The target was PtpB, a low molecular weight protein-tyrosine-phosphatase from Staphylococcus.

Target sequence: MRIIFVCTGNTCRSPMAESIAKHLLPEHQIESRGLFAVSQQTISKHAQTILEKHHLELPTNAQPFTKDDLTADLILTMTQEHLGLLIQSFGSYPQMDTLSHFVQETGDIKDPYGLALDVYEETYQQLARKINKIVKDKLV

Starting nanobody, numbered sequentially along its chain: QLQLVESGGGLVQAGGSMRLSCAASGSSTNNIDGWHRQAPGKQRELVAAINDDGSNSDDSVKGRFTISRDNTKNTVYLQMNSLKVEDTAVYYCARVDLGNNDKVYWGQGTQVTVSS

Predicted structure:
Amino acid sequence: MRIIFVCTGNTCRSPMAESIAKHLLPEHQIESRGLFAVSQQTISKHAQTILEKHHLELPTNAQPFTKDDLTADLILTMTQEHLGLLIQSFGSYPQMDTLSHFVQETGDIKDPYGLALDVYEETYQQLARKINKIVKDKLV
Amino acid sequence: QLQLVESGGGLVQAGGSMRLSCAASGSSTNNIDGWHRQAPGKQRELVAAINDDGSNSDDSVKGRFTISRDNTKNTVYLQMNSLKVEDTAVYYCARVDLGNNDKVYWGQGTQVTVSS
Repeated sequence: MRIIFVCTGNTCRSPMAESIAKHLLPEHQIESRGLFAVSQQTISKHAQTILEKHHLELPTNAQPFTKDDLTADLILTMTQEHLGLLIQSFGSYPQMDTLSHFVQETGDIKDPYGLALDVYEETYQQLARKINKIVKDKLV
Repeated sequence: QLQLVESGGGLVQAGGSMRLSCAASGSSTNNIDGWHRQAPGKQRELVAAINDDGSNSDDSVKGRFTISRDNTKNTVYLQMNSLKVEDTAVYYCARVDLGNNDKVYWGQGTQVTVSS
């Protein structure tokens, strides 16, 4: 399957989600995008530090979400606000959801941007737990 | 309550230049700003984005359009040069307030019409 994680800038949340999911779903095509991404911007240094601490490969640089990404099998946003903006910009499609709702949970993935390394670790743990539920519960 | 108001749109001949402005009213401190456009019968598309770390533009307008911002005036600009008929669209500014749970604010849009 081709799975795309989406956040705002593609420098913090969705890049970490990409790296976690690549590790847990190595036979799938895992990507990330930002709705307001500055193309080729490097991911946050804090995000890099957390991924390296957890022995994960670093993802590619930031890329904006485009209409070509609508061919993905699954498109998972970090927040309800992201999902609303995605639908407003590209239309509503059945493969679009929030990560949380997709794994039958509530709560948006909070943005760690501009905050301390501890907040990035908390975001990582939240992402890892939810993505592991994709592996166990949704793609079996 | 943050509000965004675009200005500067209108009619321009192909090859011409135009500058759009987006004045933000209200307080926000950690923002990603962008310009989107929507041509008739097409989906809204990101044209350019800017944050504290840099800026970029979509490949379709690369080299012709430049986003900038003036934080002292709380205003975002889109400089459009070498305009083409294909650039005809409603242009929307948008702001993501990272300090307010990624709240997205949109302007009302301004029409840009490029005549041949």

All structures and binding changes here come from computer predictions, not measurements.

## Round 1: Asp53 and Ala94

The binder's Asp53, hydrogen-bonded to target Gln41, was changed to Leu, and Ala94, resting against target Phe36, to Trp. Predicted affinity held about level, so the starting design remained the baseline. Leu53 lost the hydrogen bond, while Trp94 joined binder Val104 and Trp106 around Phe36. That extra packing may have offset the lost bond and lost contacts with target Thr8 and Leu85.

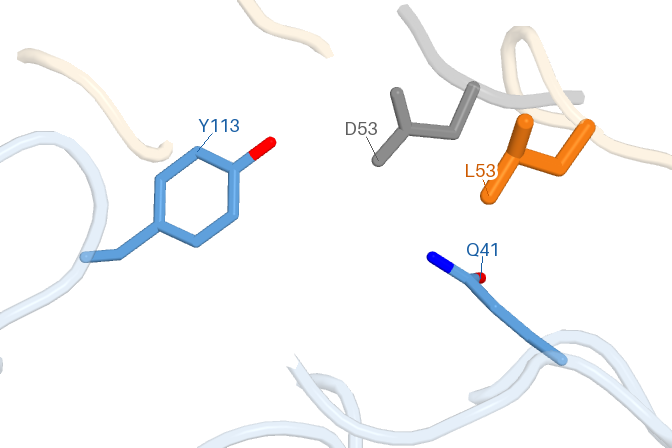
Asp53 to Leu, with the old side chain gray, the new one orange, and target Gln41 and Tyr113 blue. Throughout, dashed lines are the polar contacts of just the one model drawn; a bond that most other predictions lack is treated as absent in the text.

## Round 2: Gly34 and Asn56

Gly34 to Trp replaced a residue that grazed target Phe36, and Asn56 to Glu one that lay against target Val38. The pair came out behind in the prediction. No reliable binding pose emerged to show which substitution was responsible.

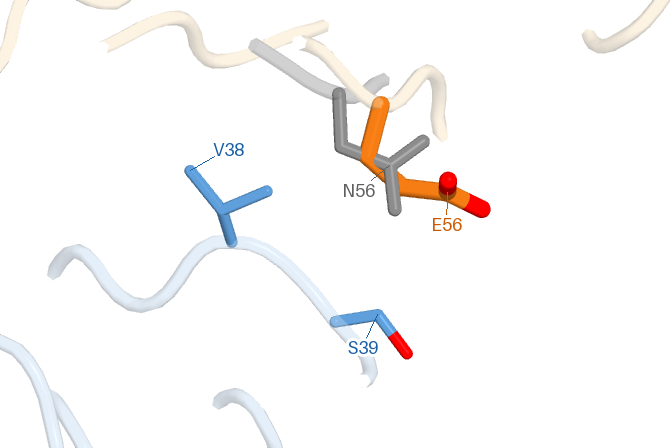
Asn56 to Glu beside target Val38 and Ser39.

## Round 3: Asp53 and Gly54

Asp53 to Lys and Gly54 to Arg added positive charge to CDR2, where the aspartate had bonded to target Gln41 and the glycine had skimmed target Val38. Predicted affinity fell. The binder's placement was uncertain, though adjacent long, positive side chains may suit this uncharged patch poorly.

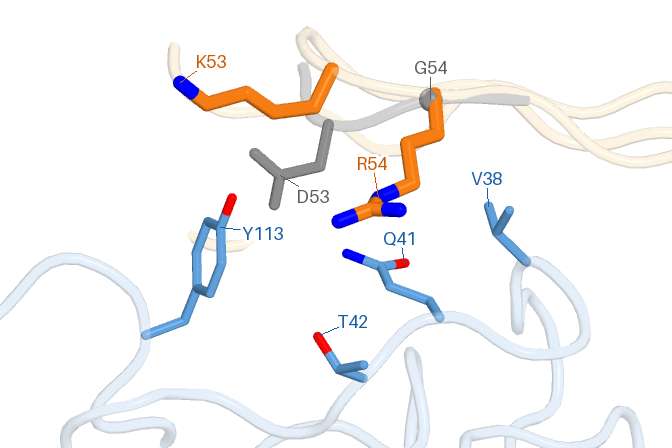
Asp53 to Lys and Gly54 to Arg, overlaid on the baseline pose near target Val38, Gln41 and Tyr113.

## Round 4: Gly34

Gly34 to Trp, at the edge of target Phe36, was now tried alone. It came out behind in the prediction, without a dependable pose. Tryptophan probably needed more room than the site offered, which could also account for round 2.

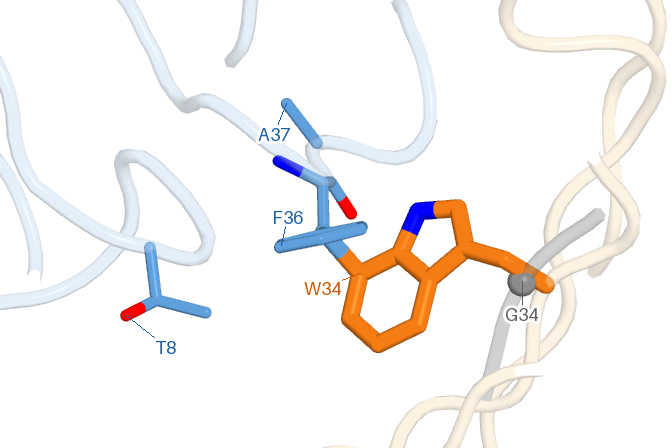
Gly34 to Trp near target Thr8, Phe36 and Ala37.

## Round 5: Leu98 and Asp102

CDR3 received Leu98 to Tyr and Asp102 to Trp. The leucine had nestled against target Thr8 and Tyr113, and the aspartate had formed a salt bridge with target Arg13. With both aromatics in place, predicted affinity fell. The pose was unresolved, but tryptophan cannot pair with arginine's charge as aspartate does, which was one plausible cost.

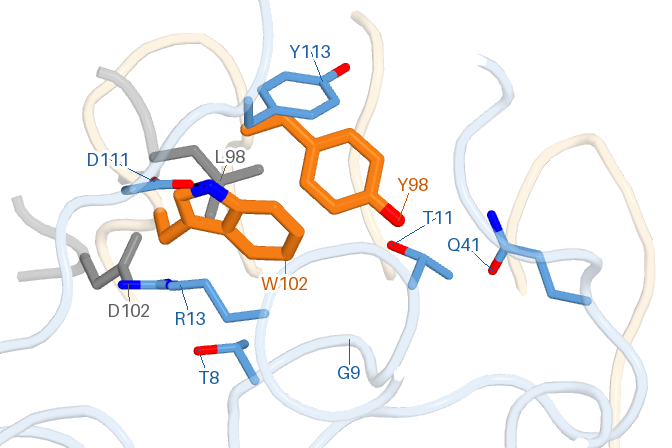
Leu98 to Tyr and Asp102 to Trp among target Thr8, Arg13, Asp111 and Tyr113.

## Round 6: Ala94 and Val96

Ala94 to Ile and Val96 to Trp enlarged two residues touching target Phe36, with Val96 also reaching target Thr8. The prediction put this variant behind and could not place it reliably. Since position 94 had accepted tryptophan in round 1, crowding at 96 seemed the likelier cause.

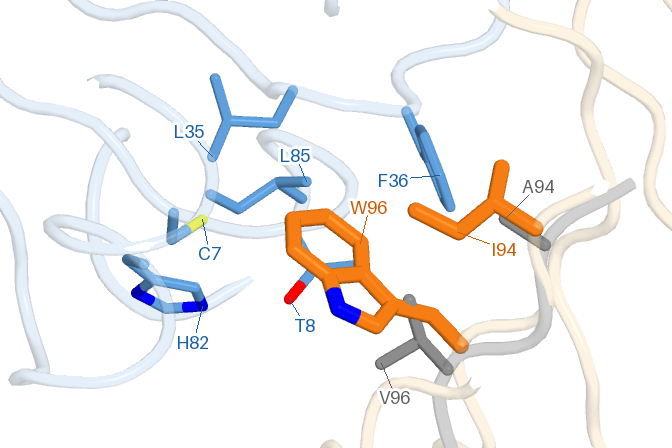
Ala94 to Ile and Val96 to Trp near target Thr8, Phe36 and His82.

## Round 7: Ile32 and Ala49

Ile32, packed against target Thr8 and Phe36, became Asn, while Ala49, just brushing target Phe36, Ala37 and Val38, became Glu. Predicted affinity fell, and no clear pose emerged. Both substitutions brought polar groups toward a largely hydrophobic patch, where shedding their water would probably be costly.

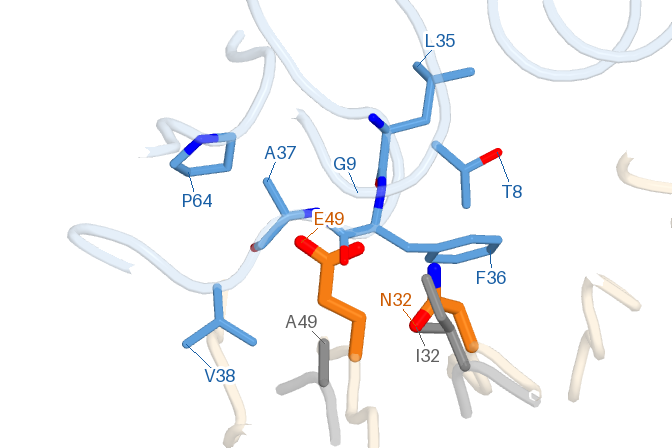
Ile32 to Asn and Ala49 to Glu around target Thr8, Phe36 and Val38.

## Round 8: Ser55 and Asn56

Ser55 to Trp and Asn56 to Ile both sat by target Val38, which the serine had touched lightly and the asparagine more fully. The variant came out behind in the prediction. Without a trustworthy pose, contacts could not explain why.

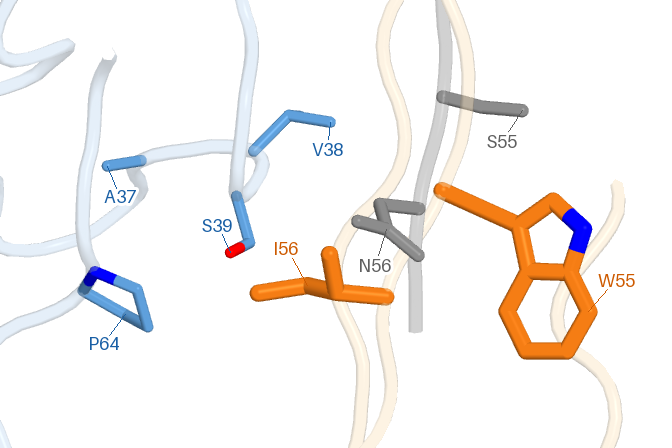
Ser55 to Trp and Asn56 to Ile beside target Ala37, Val38 and Ser39.

## Round 9: Asn51 and Asp102

Asn51 to Ser shortened a hydrogen-bond partner of target Gln41, and Asp102 to His removed the negative charge facing target Arg13. Predicted affinity fell. The geometry was uncertain, and losing either polar interaction could have been the reason.

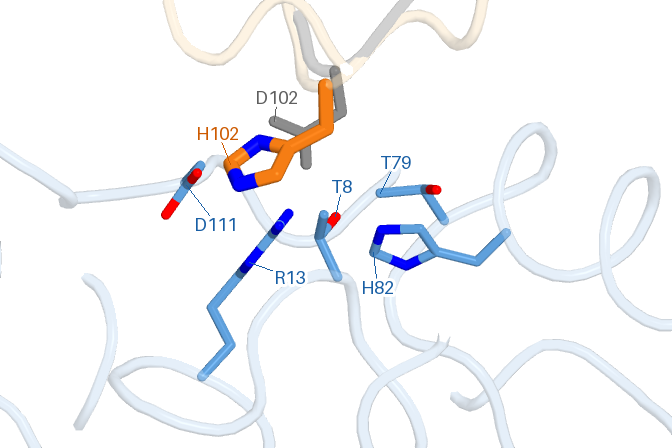
Asp102 to His, overlaid on the baseline pose near target Arg13, His82 and Asp111.

## Round 10: Ala94 and Val104

Ala94 to Met lengthened a side chain against target Phe36, while Val104 to Asn altered one on the fringe of target Glu81 and Leu85. Together they came out behind in the prediction, with no settled pose. Asparagine may have supported the binder's strand less well than branched valine, though methionine's effect could not be separated.

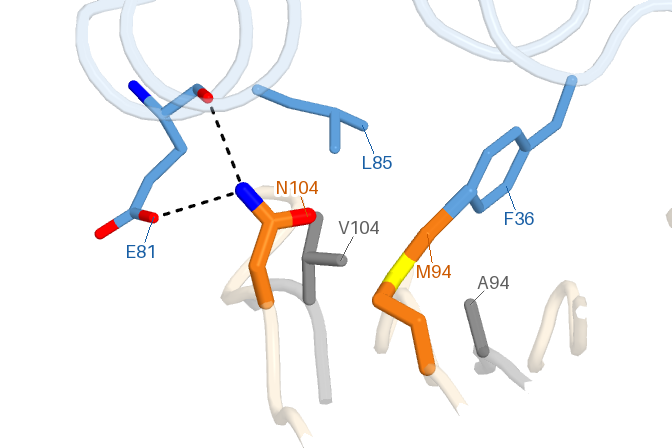
Ala94 to Met and Val104 to Asn near target Phe36, Glu81 and Leu85.

## Round 11: Asn30 and Gly99

Asn30 to Gln extended a residue lying against target Tyr113, and Gly99 to Arg added a side chain where there had been no consistent contact. Predicted affinity rose, and this variant became the baseline.

Arg99 lay against target Leu115, while Gln30 only grazed target Tyr113 and Gly114. Elsewhere, binder Leu46 met target Phe36, and binder Asp53 and Asn101 gained hydrogen bonds to target Tyr113 and Asp108, respectively. Arginine's long hydrocarbon stem can cover a leucine and may have helped, but neither substitution was tested alone.

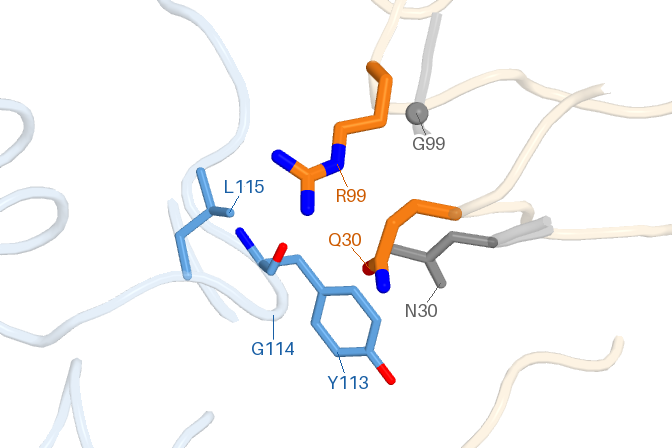
Asn30 to Gln and Gly99 to Arg beside target Tyr113, Gly114 and Leu115.

## Round 12: Gly34

Gly34 to Phe put another aromatic where glycine had scarcely reached target Phe36. It came out behind the new baseline in the prediction. The ring did meet Phe36, but binder Ala94 lost its own contact there. As with tryptophan, bulk at 34 probably disturbed the surrounding fit.

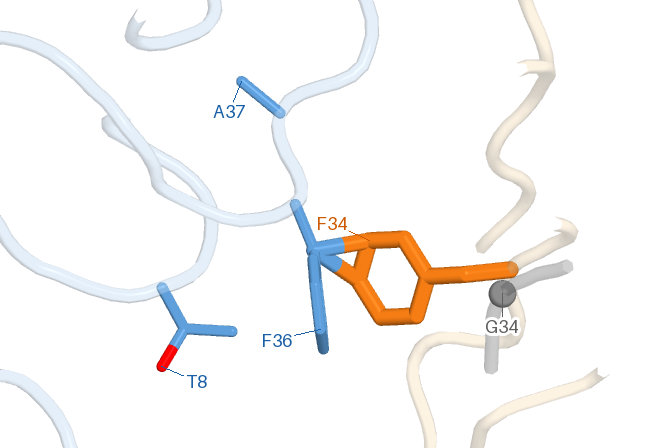
Gly34 to Phe near target Thr8, Phe36 and Ala37.

## Round 13: Asn56 and Arg99

Asn56, which touched target Val38 and hydrogen-bonded to the backbone of target Ser39, was changed to His. Arg99, against target Leu115, was changed to Lys. Predicted affinity fell.

His56 touched Val38 and Ser39 without the hydrogen bond, and Lys99 no longer covered Leu115. Binder Ile32 and Leu98 also left target Thr8, and binder Asp53 lost its bond to target Tyr113. Keeping the positive charge at 99 was apparently not enough to preserve this network.

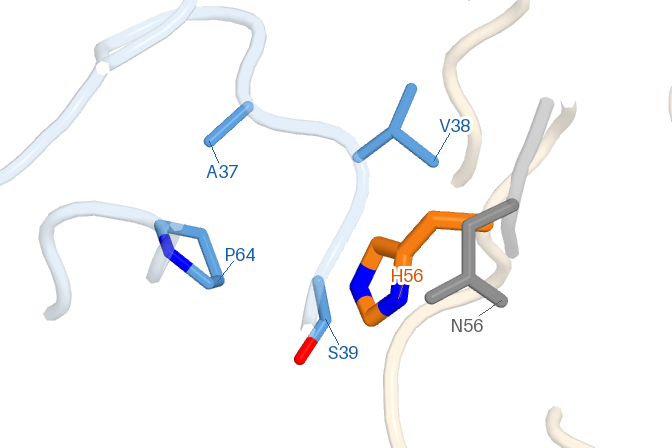
Asn56 to His beside target Ala37, Val38 and Ser39.

## Round 14: Ile32

Ile32 to Val trimmed one carbon from a side chain touching target Thr8 and Phe36. The smaller residue came out ahead in the prediction and was carried forward. Valine kept both contacts, while binder Asp102 traded a hydrogen bond with target His82 for one with Thr8. Unlike the earlier asparagine, valine kept the position hydrophobic, and it perhaps eased a tight fit.

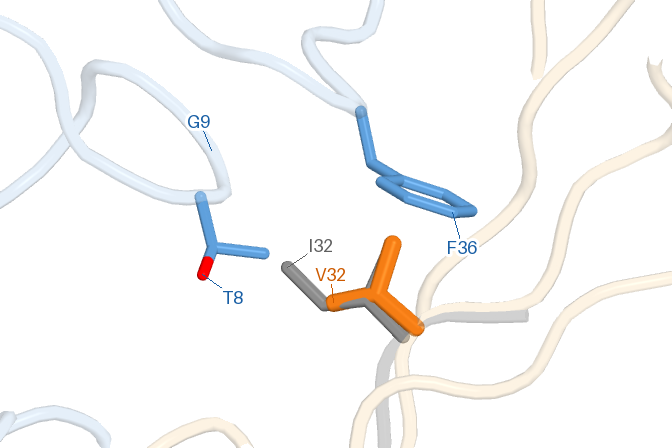
Ile32 to Val near target Thr8, Gly9 and Phe36.

## Round 15: Gly54 and Ser55

Gly54 to Trp and Ser55 to Ala replaced residues that had only skimmed target Val38 and, for the glycine, target Gln41. Predicted affinity rose, and both joined the baseline.

Trp54 leaned on Gln41, while Ala55 made no lasting contact. Binder Asp102 regained its bond to target His82, although binder Gln43 stopped packing against target Phe90 and binder Asn101 lost its bond to target Asp108. A broad, neutral ring may cover glutamine better than round 3's arginine could, but the gain belonged to the pair.

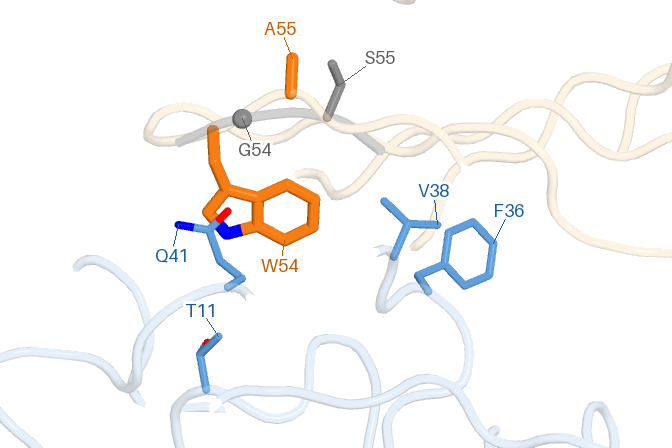
Gly54 to Trp and Ser55 to Ala near target Val38 and Gln41.

## Round 16: Asn56

Asn56 to Leu swapped the amide beside target Val38 for a similarly sized hydrocarbon. The prediction placed it behind. Leucine touched both Val38 and target Gln41, but its side chain cannot hydrogen-bond. Alongside the variants carrying Glu, Ile and His, this suggested a preference for a small, neutral, polar residue.

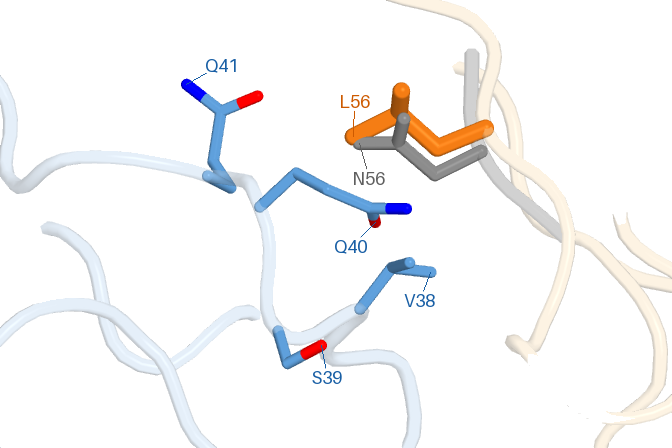
Asn56 to Leu beside target Val38, Ser39 and Gln41.

## Round 17: Asn51 and Asp102

Asn51, by now hydrogen-bonded to target Tyr113, became Tyr. Asp102, which paired with target Arg13 and bonded to His82 despite the target's nearby Asp111, became Arg. Predicted affinity fell sharply.

The binder adopted a different pose, with Tyr51 against target Glu81 and Leu85, and Arg102 touching target Leu83 and Ile87 and forming a salt bridge with target Asp97. Repulsion from Arg13 plausibly disfavored the original pose, though the bulky tyrosine may have contributed.

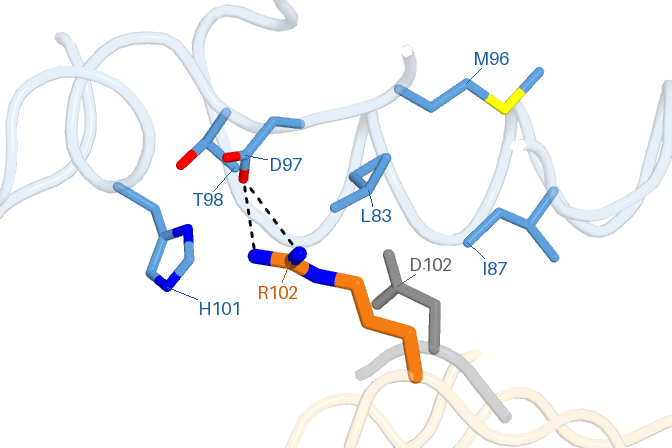
Asp102 to Arg near target Leu83, Ile87 and Asp97, with the old binder overlaid on the new pose.

## Round 18: Ser28 and Val104

Ser28 to Ile changed a residue with no regular target contact, and Val104 to Thr one that lightly brushed target Glu81 and Leu85. The pair came out ahead in the prediction and was kept.

Ile28 stayed off the interface, while Thr104 met target Phe36 and made a backbone hydrogen bond to Glu81. Binder Asn101 also bonded to target Lys110. Threonine retains the branching that round 10's asparagine lacked, which may have suited this partly polar edge, although a contribution from Ile28 could not be excluded.

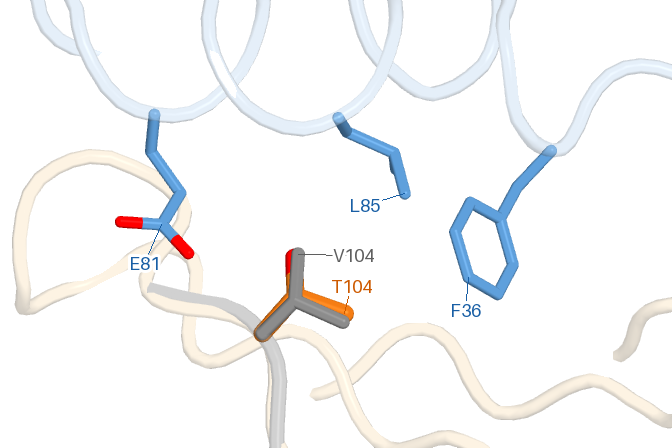
Val104 to Thr near target Phe36, Glu81 and Leu85.

## What PtpB wants from a binder

The round 18 design was the best overall, far ahead of the start in the prediction. It carried Ser28 to Ile, Asn30 to Gln, Ile32 to Val, Gly54 to Trp, Ser55 to Ala, Gly99 to Arg and Val104 to Thr, and its interface was modelled with confidence.

Final sequence: QLQLVESGGGLVQAGGSMRLSCAASGSITQNVDGWHRQAPGKQRELVAAINDDWANSDDSVKGRFTISRDNTKNTVYLQMNSLKVEDTAVYYCARVDLRNNDKTYWGQGTQVTVSS

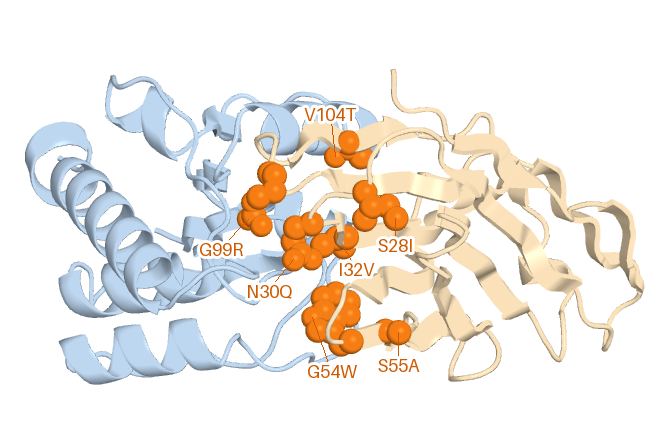
The final complex, with the target pale blue, the binder pale orange and the substituted side chains as orange spheres.

The predictions favored a mostly hydrophobic cradle for target Phe36, built from binder Val32, His36, Leu46, Ala94, Val96 and Thr104, with Gly34 leaving room. Target Tyr113 was held by packing from binder Gln30 and Leu98 and hydrogen bonds from Asn51 and Asp53. Binder Arg99 covered target Leu115 and bonded to the backbone of target Asp111 and Tyr113.

They also favored an acid at binder position 102 facing target Arg13 and His82, a broad ring at 54 against target Gln41, and a small amide at 56. The clearest things to avoid were aromatics at 34 and leucine at 56, each tested alone. Paired substitutions argued more tentatively against replacing Asp102, enlarging Val96, or putting polar residues at 32 and 49.